Mutating a minibinder against an archaeal nucleotidyltransferase domain

The starting design is an 89-residue helical minibinder that lays its fourth helix across the target, a polymerase beta nucleotidyltransferase domain-containing protein from Candidatus Bathyarchaeota. All structures and binding effects described here are computed, with nothing measured.

Target sequence: MNLEKLRRIVEKICSKANCVYAILFGSYANGKIKDYSDIDLAVYFSDVKNDYMDTALNLAFKLEEALGRKVDVIPLNIADSIIKYEVFTHGILLYCTNHTKYFDDHVNAIDEYLDFKPCFERFYRKNLREI

Starting binder: SMSEDELIAIAAAMAEAVYQNYRGEPSGGDPAEALANATPEELREIARIFEELIREDPDLDPGSLLAEQLRIRVRYLRVRAAQLERRRQ

Early in helix 4, the binder's L65 and E68 meet the target's N-terminal helix, and its Q69 reaches a target strand. Next, binder I72, R75, Y76 and V79 cover a largely nonpolar surface that includes target F103, V107 and I110. Binder R80, Q83 and R87 then face the target's acidic D104 and D111. Helices 1 and 2 and the loop between them add contacts alongside.

All mutations are in the binder. Each variant is made from and compared with the template, meaning the best design so far.

Q: Could you tell me whether Q69V improves the predicted affinity?

A: No, predicted affinity drops sharply. Q69 lies against target I92 and hydrogen bonds to the backbone of target L93. With valine, the binder cannot be placed reliably. A strand's exposed backbone needs a polar partner at the right distance, and short, nonpolar valine presumably fails on both counts.

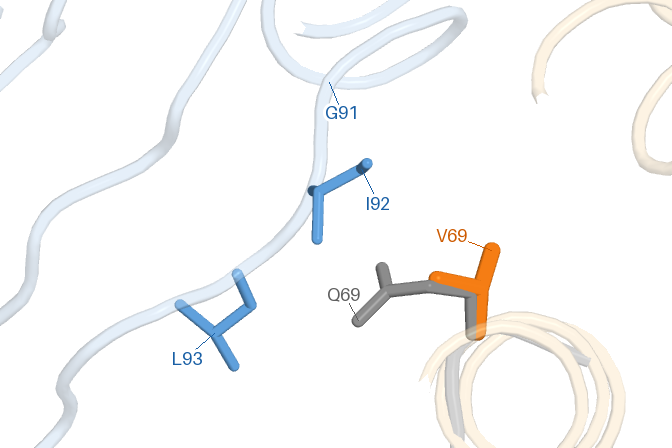
Q69V is overlaid on the template's pose near target G91, I92 and L93, with the old side chain gray, the new one orange and target residues blue. Throughout, dashed lines are the polar contacts of just the one model drawn; the text goes by what most predictions agree on, which may be fewer bonds.

Q: Is Q69M bad news for predicted binding?

A: Yes, very bad news, and again the modelled placement is uncertain. Methionine has roughly glutamine's reach but no amide to offer the backbone of target L93, so length alone seems insufficient.

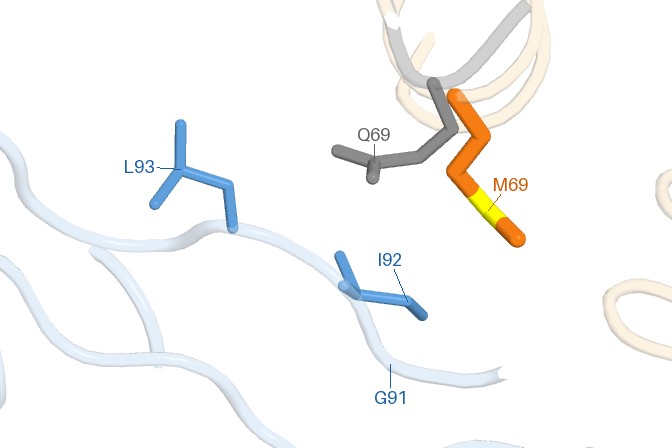
Q69M is overlaid on the template's pose beside target G91, I92 and L93.

Q: How does Q83K look for binding?

A: Very promising: predicted binding improves greatly. Near the end of helix 4, Q83 hydrogen bonds to target D104 and touches V107. Lysine keeps the V107 contact and trades D104 for a hydrogen bond to target N108 and a salt bridge with D111, while binder R87 loses its own bridge to D111. A long, positive side chain probably suits this spot because its stem can cover the valine while its tip reaches the acid. This variant becomes the template.

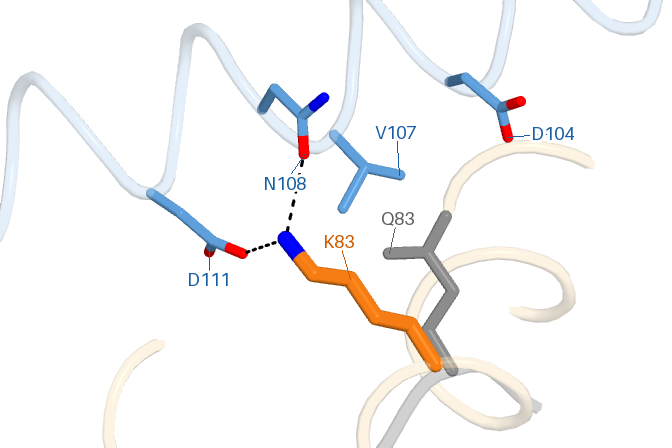
Q83K is shown with target D104, V107, N108 and D111.

Q: Does N21E make the modelled association less stable?

A: Yes, it becomes less stable. N21, in helix 1, hydrogen bonds to the backbone of target H90. Glutamate rests against H90 and still bonds to it, but no longer through the backbone. A neutral amide may suit this loop better, since it can donate a hydrogen bond and a carboxylate cannot.

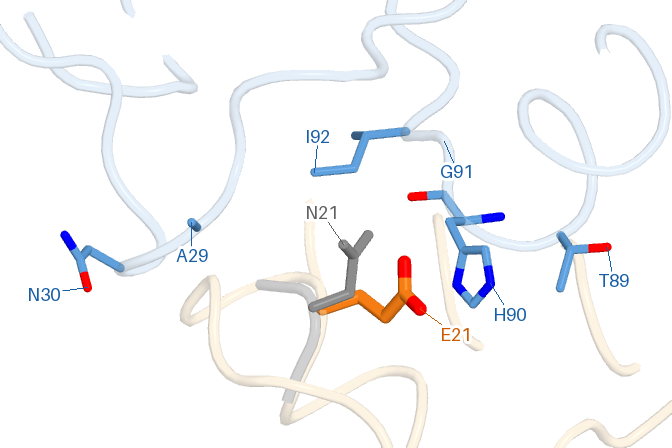
N21E is shown among target A29, N30, T89, H90, G91 and I92.

Q: Would you say Y22T improves the predicted affinity?

A: No, predicted affinity drops. The ring of Y22, also in helix 1, leans on target L3, whereas threonine only grazes L3 and I92. The smaller side chain likely leaves this hydrophobic patch poorly covered.

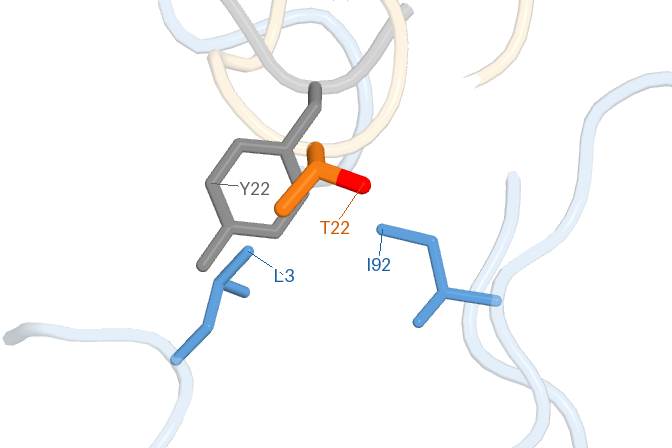
Y22T is shown with target L3 and I92.

Q: May I ask whether S27I is bad news for predicted binding?

A: Yes, it is very bad news. S27, in the loop after helix 1, only brushes target H90. Isoleucine makes fuller contact with it, and binder R87 regains its salt bridge with target D111. These gains do not explain the decline, though a bulky, branched residue might strain the loop.

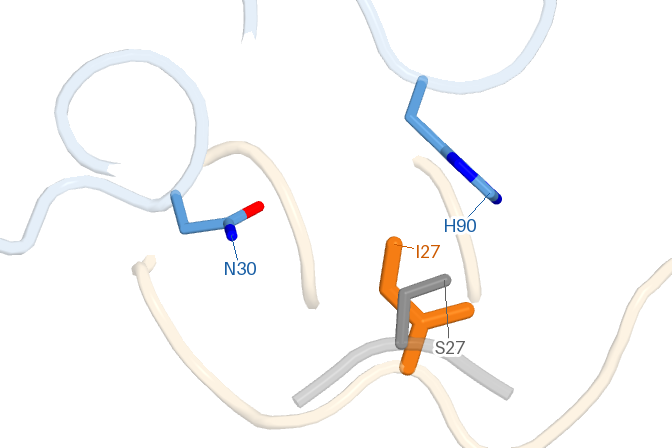
S27I is shown near target N30 and H90.

Q: How do D30H, E33F, L65N and R73T together look for binding?

A: Very poor; predicted binding deteriorates greatly, and no dependable pose emerges. In the template, loop residue D30 skims target Y85 and T89, and E33 in helix 2 has no lasting contact. L65 nestles among target L3, R7, I92 and L94, with its backbone bonded to target E4, and R73 in helix 4 hydrogen bonds to the backbone of target T89. Positions 65 and 73 have the most to lose, but this variant cannot separate the four effects.

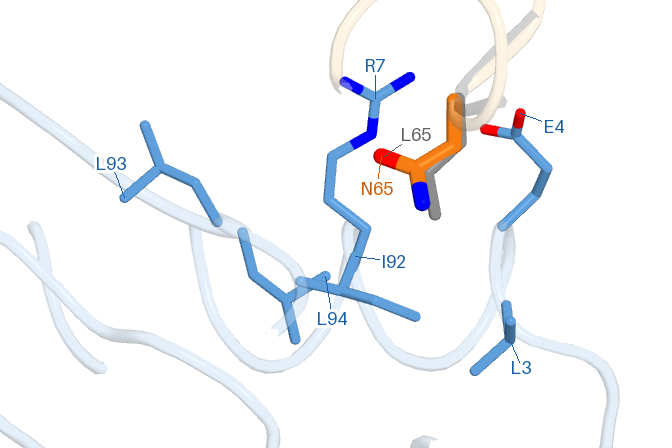
L65N is overlaid on the template's pose among target L3, E4, R7, I92, L93 and L94.

Q: Does R75G make the predicted association less stable?

A: Yes, it is less stable. R75 lies against the ring of target F103, which glycine hardly reaches. Arginine's long side chain probably serves as a cover for that ring, and glycine may also loosen helix 4.

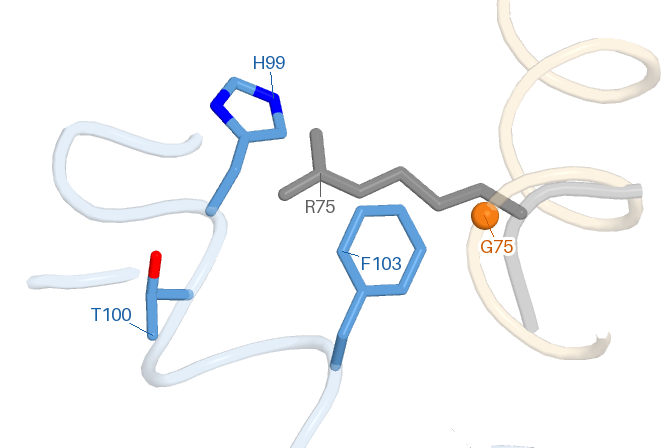
R75G is shown with target H99, T100 and F103.

Q: Could you tell me whether combining N21L, Q69W, R75T and K83S improves the predicted affinity?

A: No, it drops steeply, and the binder shifts position. L21 loses the bond to target H90. W69 still touches target I92 but lacks the bond to the L93 backbone. T75 scarcely meets target F103, and S83 gives up lysine's contacts with target V107, N108 and D111. The backbone bond from binder L65 to target E4 also goes. With losses all along the interface, no single mutation can be blamed.

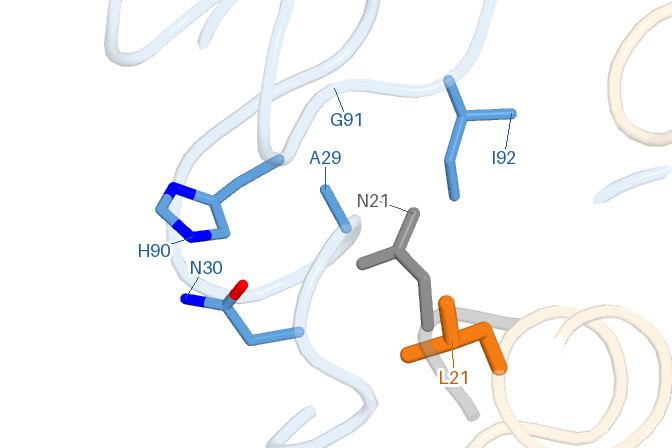
N21L is shown near target A29, N30, H90, G91 and I92.

Q: Is Q69E bad news for predicted binding?

A: Yes, very bad news. Glutamate leaves target I92 and L93 and only brushes H106 as the binder moves. Binder R80 and R87 gain salt bridges with target D115, and R80 meets target L114. However, binder L65 loses target L3 and E4, and binder E68 loses its salt bridge with target R7. Glutamate has glutamine's shape, so the likely trouble is a negative charge replacing the amide's hydrogen bond donor.

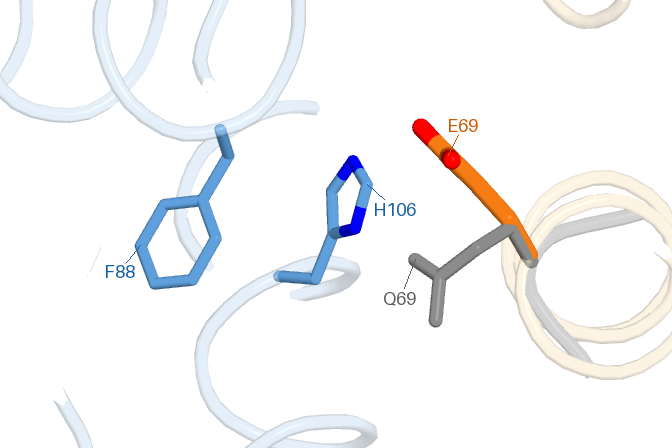
Q69E is shown near target F88 and H106, with the template overlaid on the variant's pose.

Q: How does R73H look for binding?

A: Very poor; predicted binding falls a long way, and the binder's position becomes uncertain. R73 hydrogen bonds to the backbone of target T89. Histidine is shorter, stiffer and mostly uncharged, and probably cannot make the same connection.

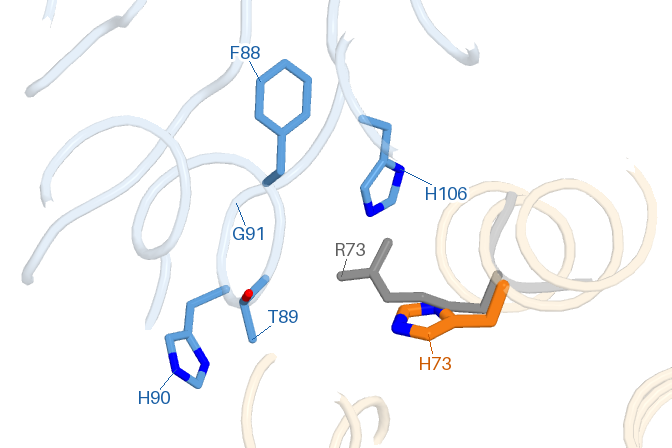
R73H is overlaid on the template's pose near target F88, T89, H90, G91 and H106.

Q: Does D30N make the modelled association less stable?

A: No, stability is about the same. Aspartate and asparagine both make only glancing contact with target Y85 and T89, so the charge on this binder loop residue seems to matter little. The template keeps D30.

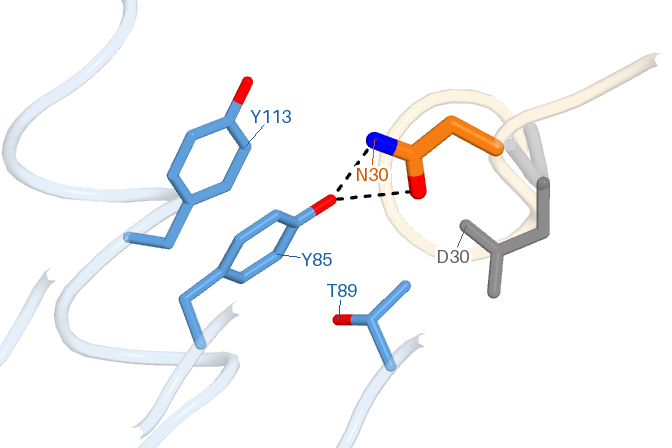
D30N is shown with target Y85, T89 and Y113.

Q: Would you say G24L, E33Y, L65V and R80M together improve the predicted affinity?

A: No, it drops sharply, with no trustworthy placement. In the template, loop residue G24 forms a backbone-to-backbone hydrogen bond with target N30, and E33 has no regular partner. L65 fills the patch around target L3 and I92, while R80 touches target V107 and pairs with D111. Restricting the loop, shortening residue 65 or removing R80's charge could each contribute.

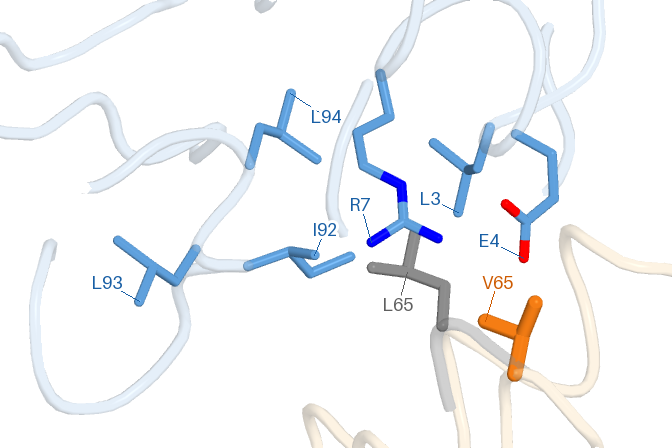
L65V is overlaid on the template's pose among target L3, E4, R7, I92, L93 and L94.

Q: May I ask whether G29S is bad news for predicted binding?

A: No, it is neither good nor bad. Loop residue G29 has only a faint contact with target H90, and serine has no persistent one, although binder N21 now rests against H90. Position 29 appears peripheral, and the template keeps glycine.

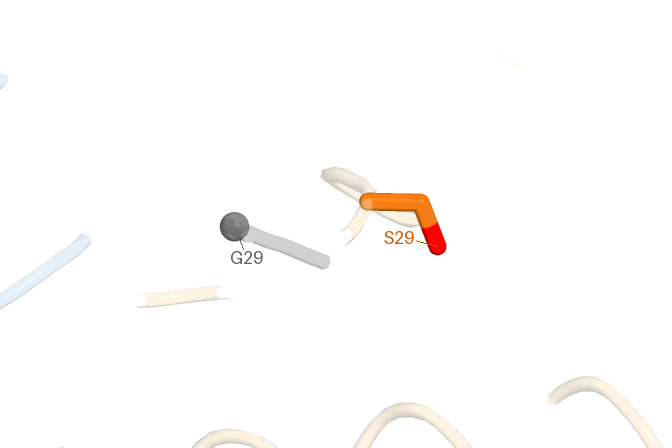
G29S is shown with the template overlaid on the variant's pose and no target residue close enough to draw.

Q: How does I72L look for binding?

A: Promising: predicted binding improves. In the middle of helix 4, I72 touches target L93, Y102 and F103. Leucine keeps L93 and F103 but leaves Y102, while binder N21 gains contact with target H90. The contacts offer no clear explanation. Leucine is generally more comfortable in a helix, and may fit this hydrophobic site with less strain. The template now carries K83 and L72.

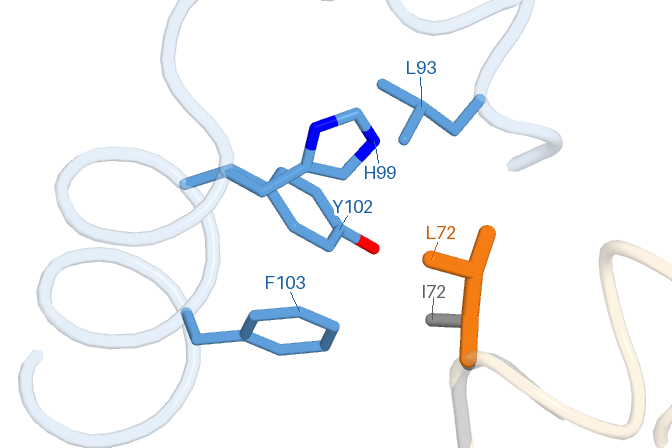
I72L is shown with target L93, H99, Y102 and F103.

Q: Does L65N alone make the predicted association less stable?

A: Yes, far less stable, and the binder has no reliable placement. In this template, L65 sits against target L3 and I92, with its backbone bonded to E4. Polar asparagine is presumably a poor partner for those nonpolar side chains. This mutation could have been enough to undo the earlier combination that contained it.

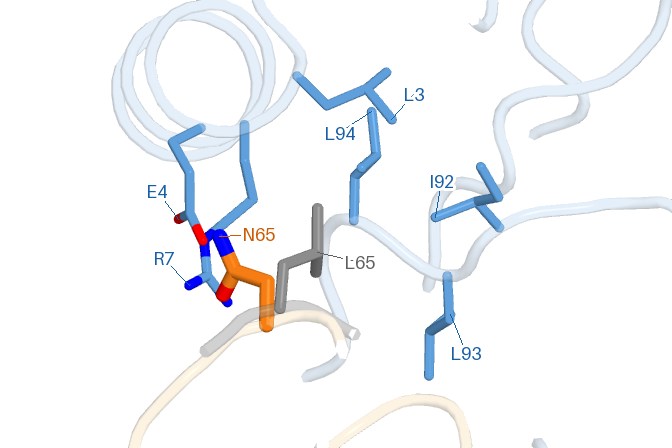
L65N is overlaid on the template's pose beside target L3, E4, R7, I92, L93 and L94.

Q: Could you tell me whether Q69L improves the predicted affinity?

A: No, it falls sharply, and the pose is again in doubt. Leucine could in principle cover target I92, but like valine and methionine it cannot replace glutamine's bond to the backbone of target L93.

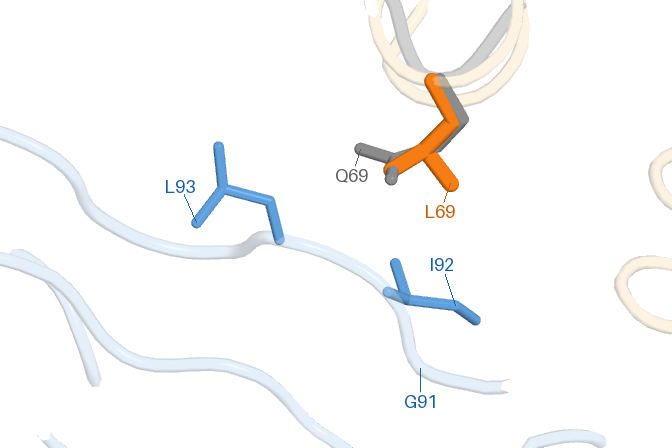
Q69L is overlaid on the template's pose near target G91, I92 and L93.

Q: Is the combination of A17Q, P31V, F50L and Y76F bad news for predicted binding?

A: No, it is good news. In helix 1, Q17 lightly touches target T89 and H90, where alanine had no lasting contact. Positions 31 and 50, in helices 2 and 3, have no steady target partner before or after. F76 keeps tyrosine's contacts with target H106, V107 and I110 but loses F103. Dropping the hydroxyl may suit this largely nonpolar surface, or the other mutations may help the binder's fold, but none is tested alone. All four enter the template.

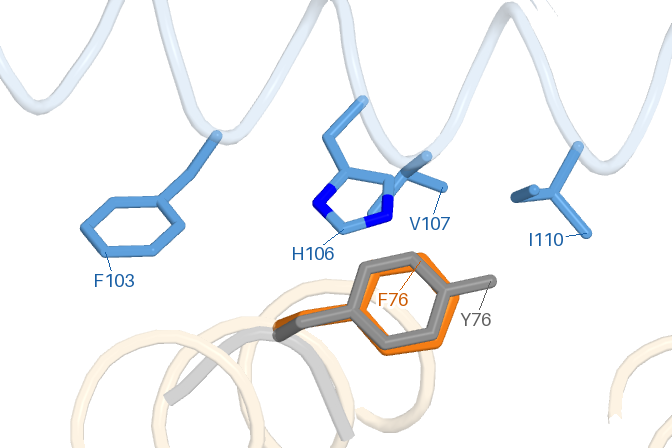
Y76F is shown with target F103, H106, V107 and I110.

Q: How does Q69N look for binding?

A: Very poor; predicted binding deteriorates greatly. Yet asparagine keeps both the contact with target I92 and the bond to the L93 backbone. Binder N21 switches its backbone partner from target T89 to H90, binder L65 gains target L94, and binder L72 gains target Y102. These contacts do not account for the loss. Perhaps the shorter amide makes its bond only by drawing helix 4 uncomfortably close.

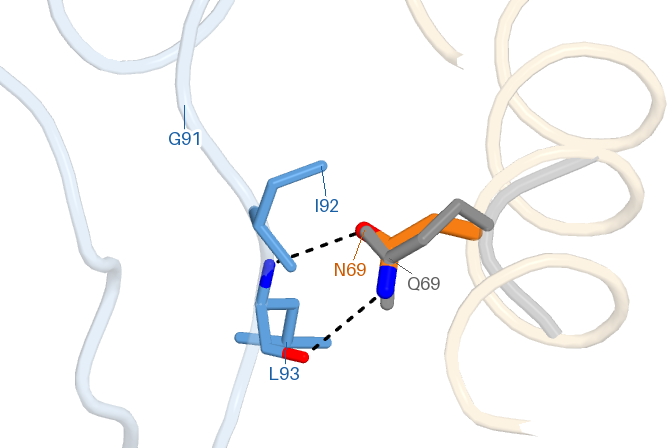
Q69N is shown with target G91, I92 and L93.

The best design overall carries A17Q, P31V, F50L, I72L, Y76F and Q83K. It is predicted to bind far better than the start, and its interface is modelled with confidence.

Final binder: SMSEDELIAIAAAMAEQVYQNYRGEPSGGDVAEALANATPEELREIARILEELIREDPDLDPGSLLAEQLRLRVRFLRVRAAKLERRRQ

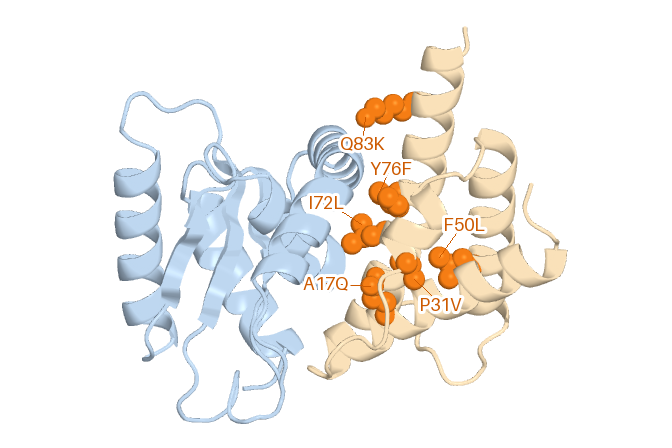
The final complex has the target in pale blue, the binder in pale orange and side chains that differ from the start as orange spheres.

For this target, the predictions favor a binder whose helix 4 combines hydrophobic cover with precisely placed polar groups. They favor glutamine at binder position 69, where both an amide and the right length seem necessary to meet the backbone of target L93, and arginine at 73, reaching the backbone of target F88 and T89. They favor leucine at 65 against target L3 and I92, leucine at 72 against target L93 and F103, and a long arginine at 75 over F103. The best design also has an aromatic ring at 76 against target H106, V107 and I110, though the benefit of phenylalanine over tyrosine is unresolved.

Toward the helix's end, the predictions favor lysine at 83, which joins binder R80 in pairing with target D111. In helix 1, they favor neutral N21 beside target H90 and the large ring of Y22 over target L3. Binder positions 29 and 30 tolerate the conservative mutations tried. The changes predicted to be worth avoiding are replacing Q69, shortening residues 22, 73 or 75, and placing asparagine at 65, an acid at 21 or a bulky branched residue at 27.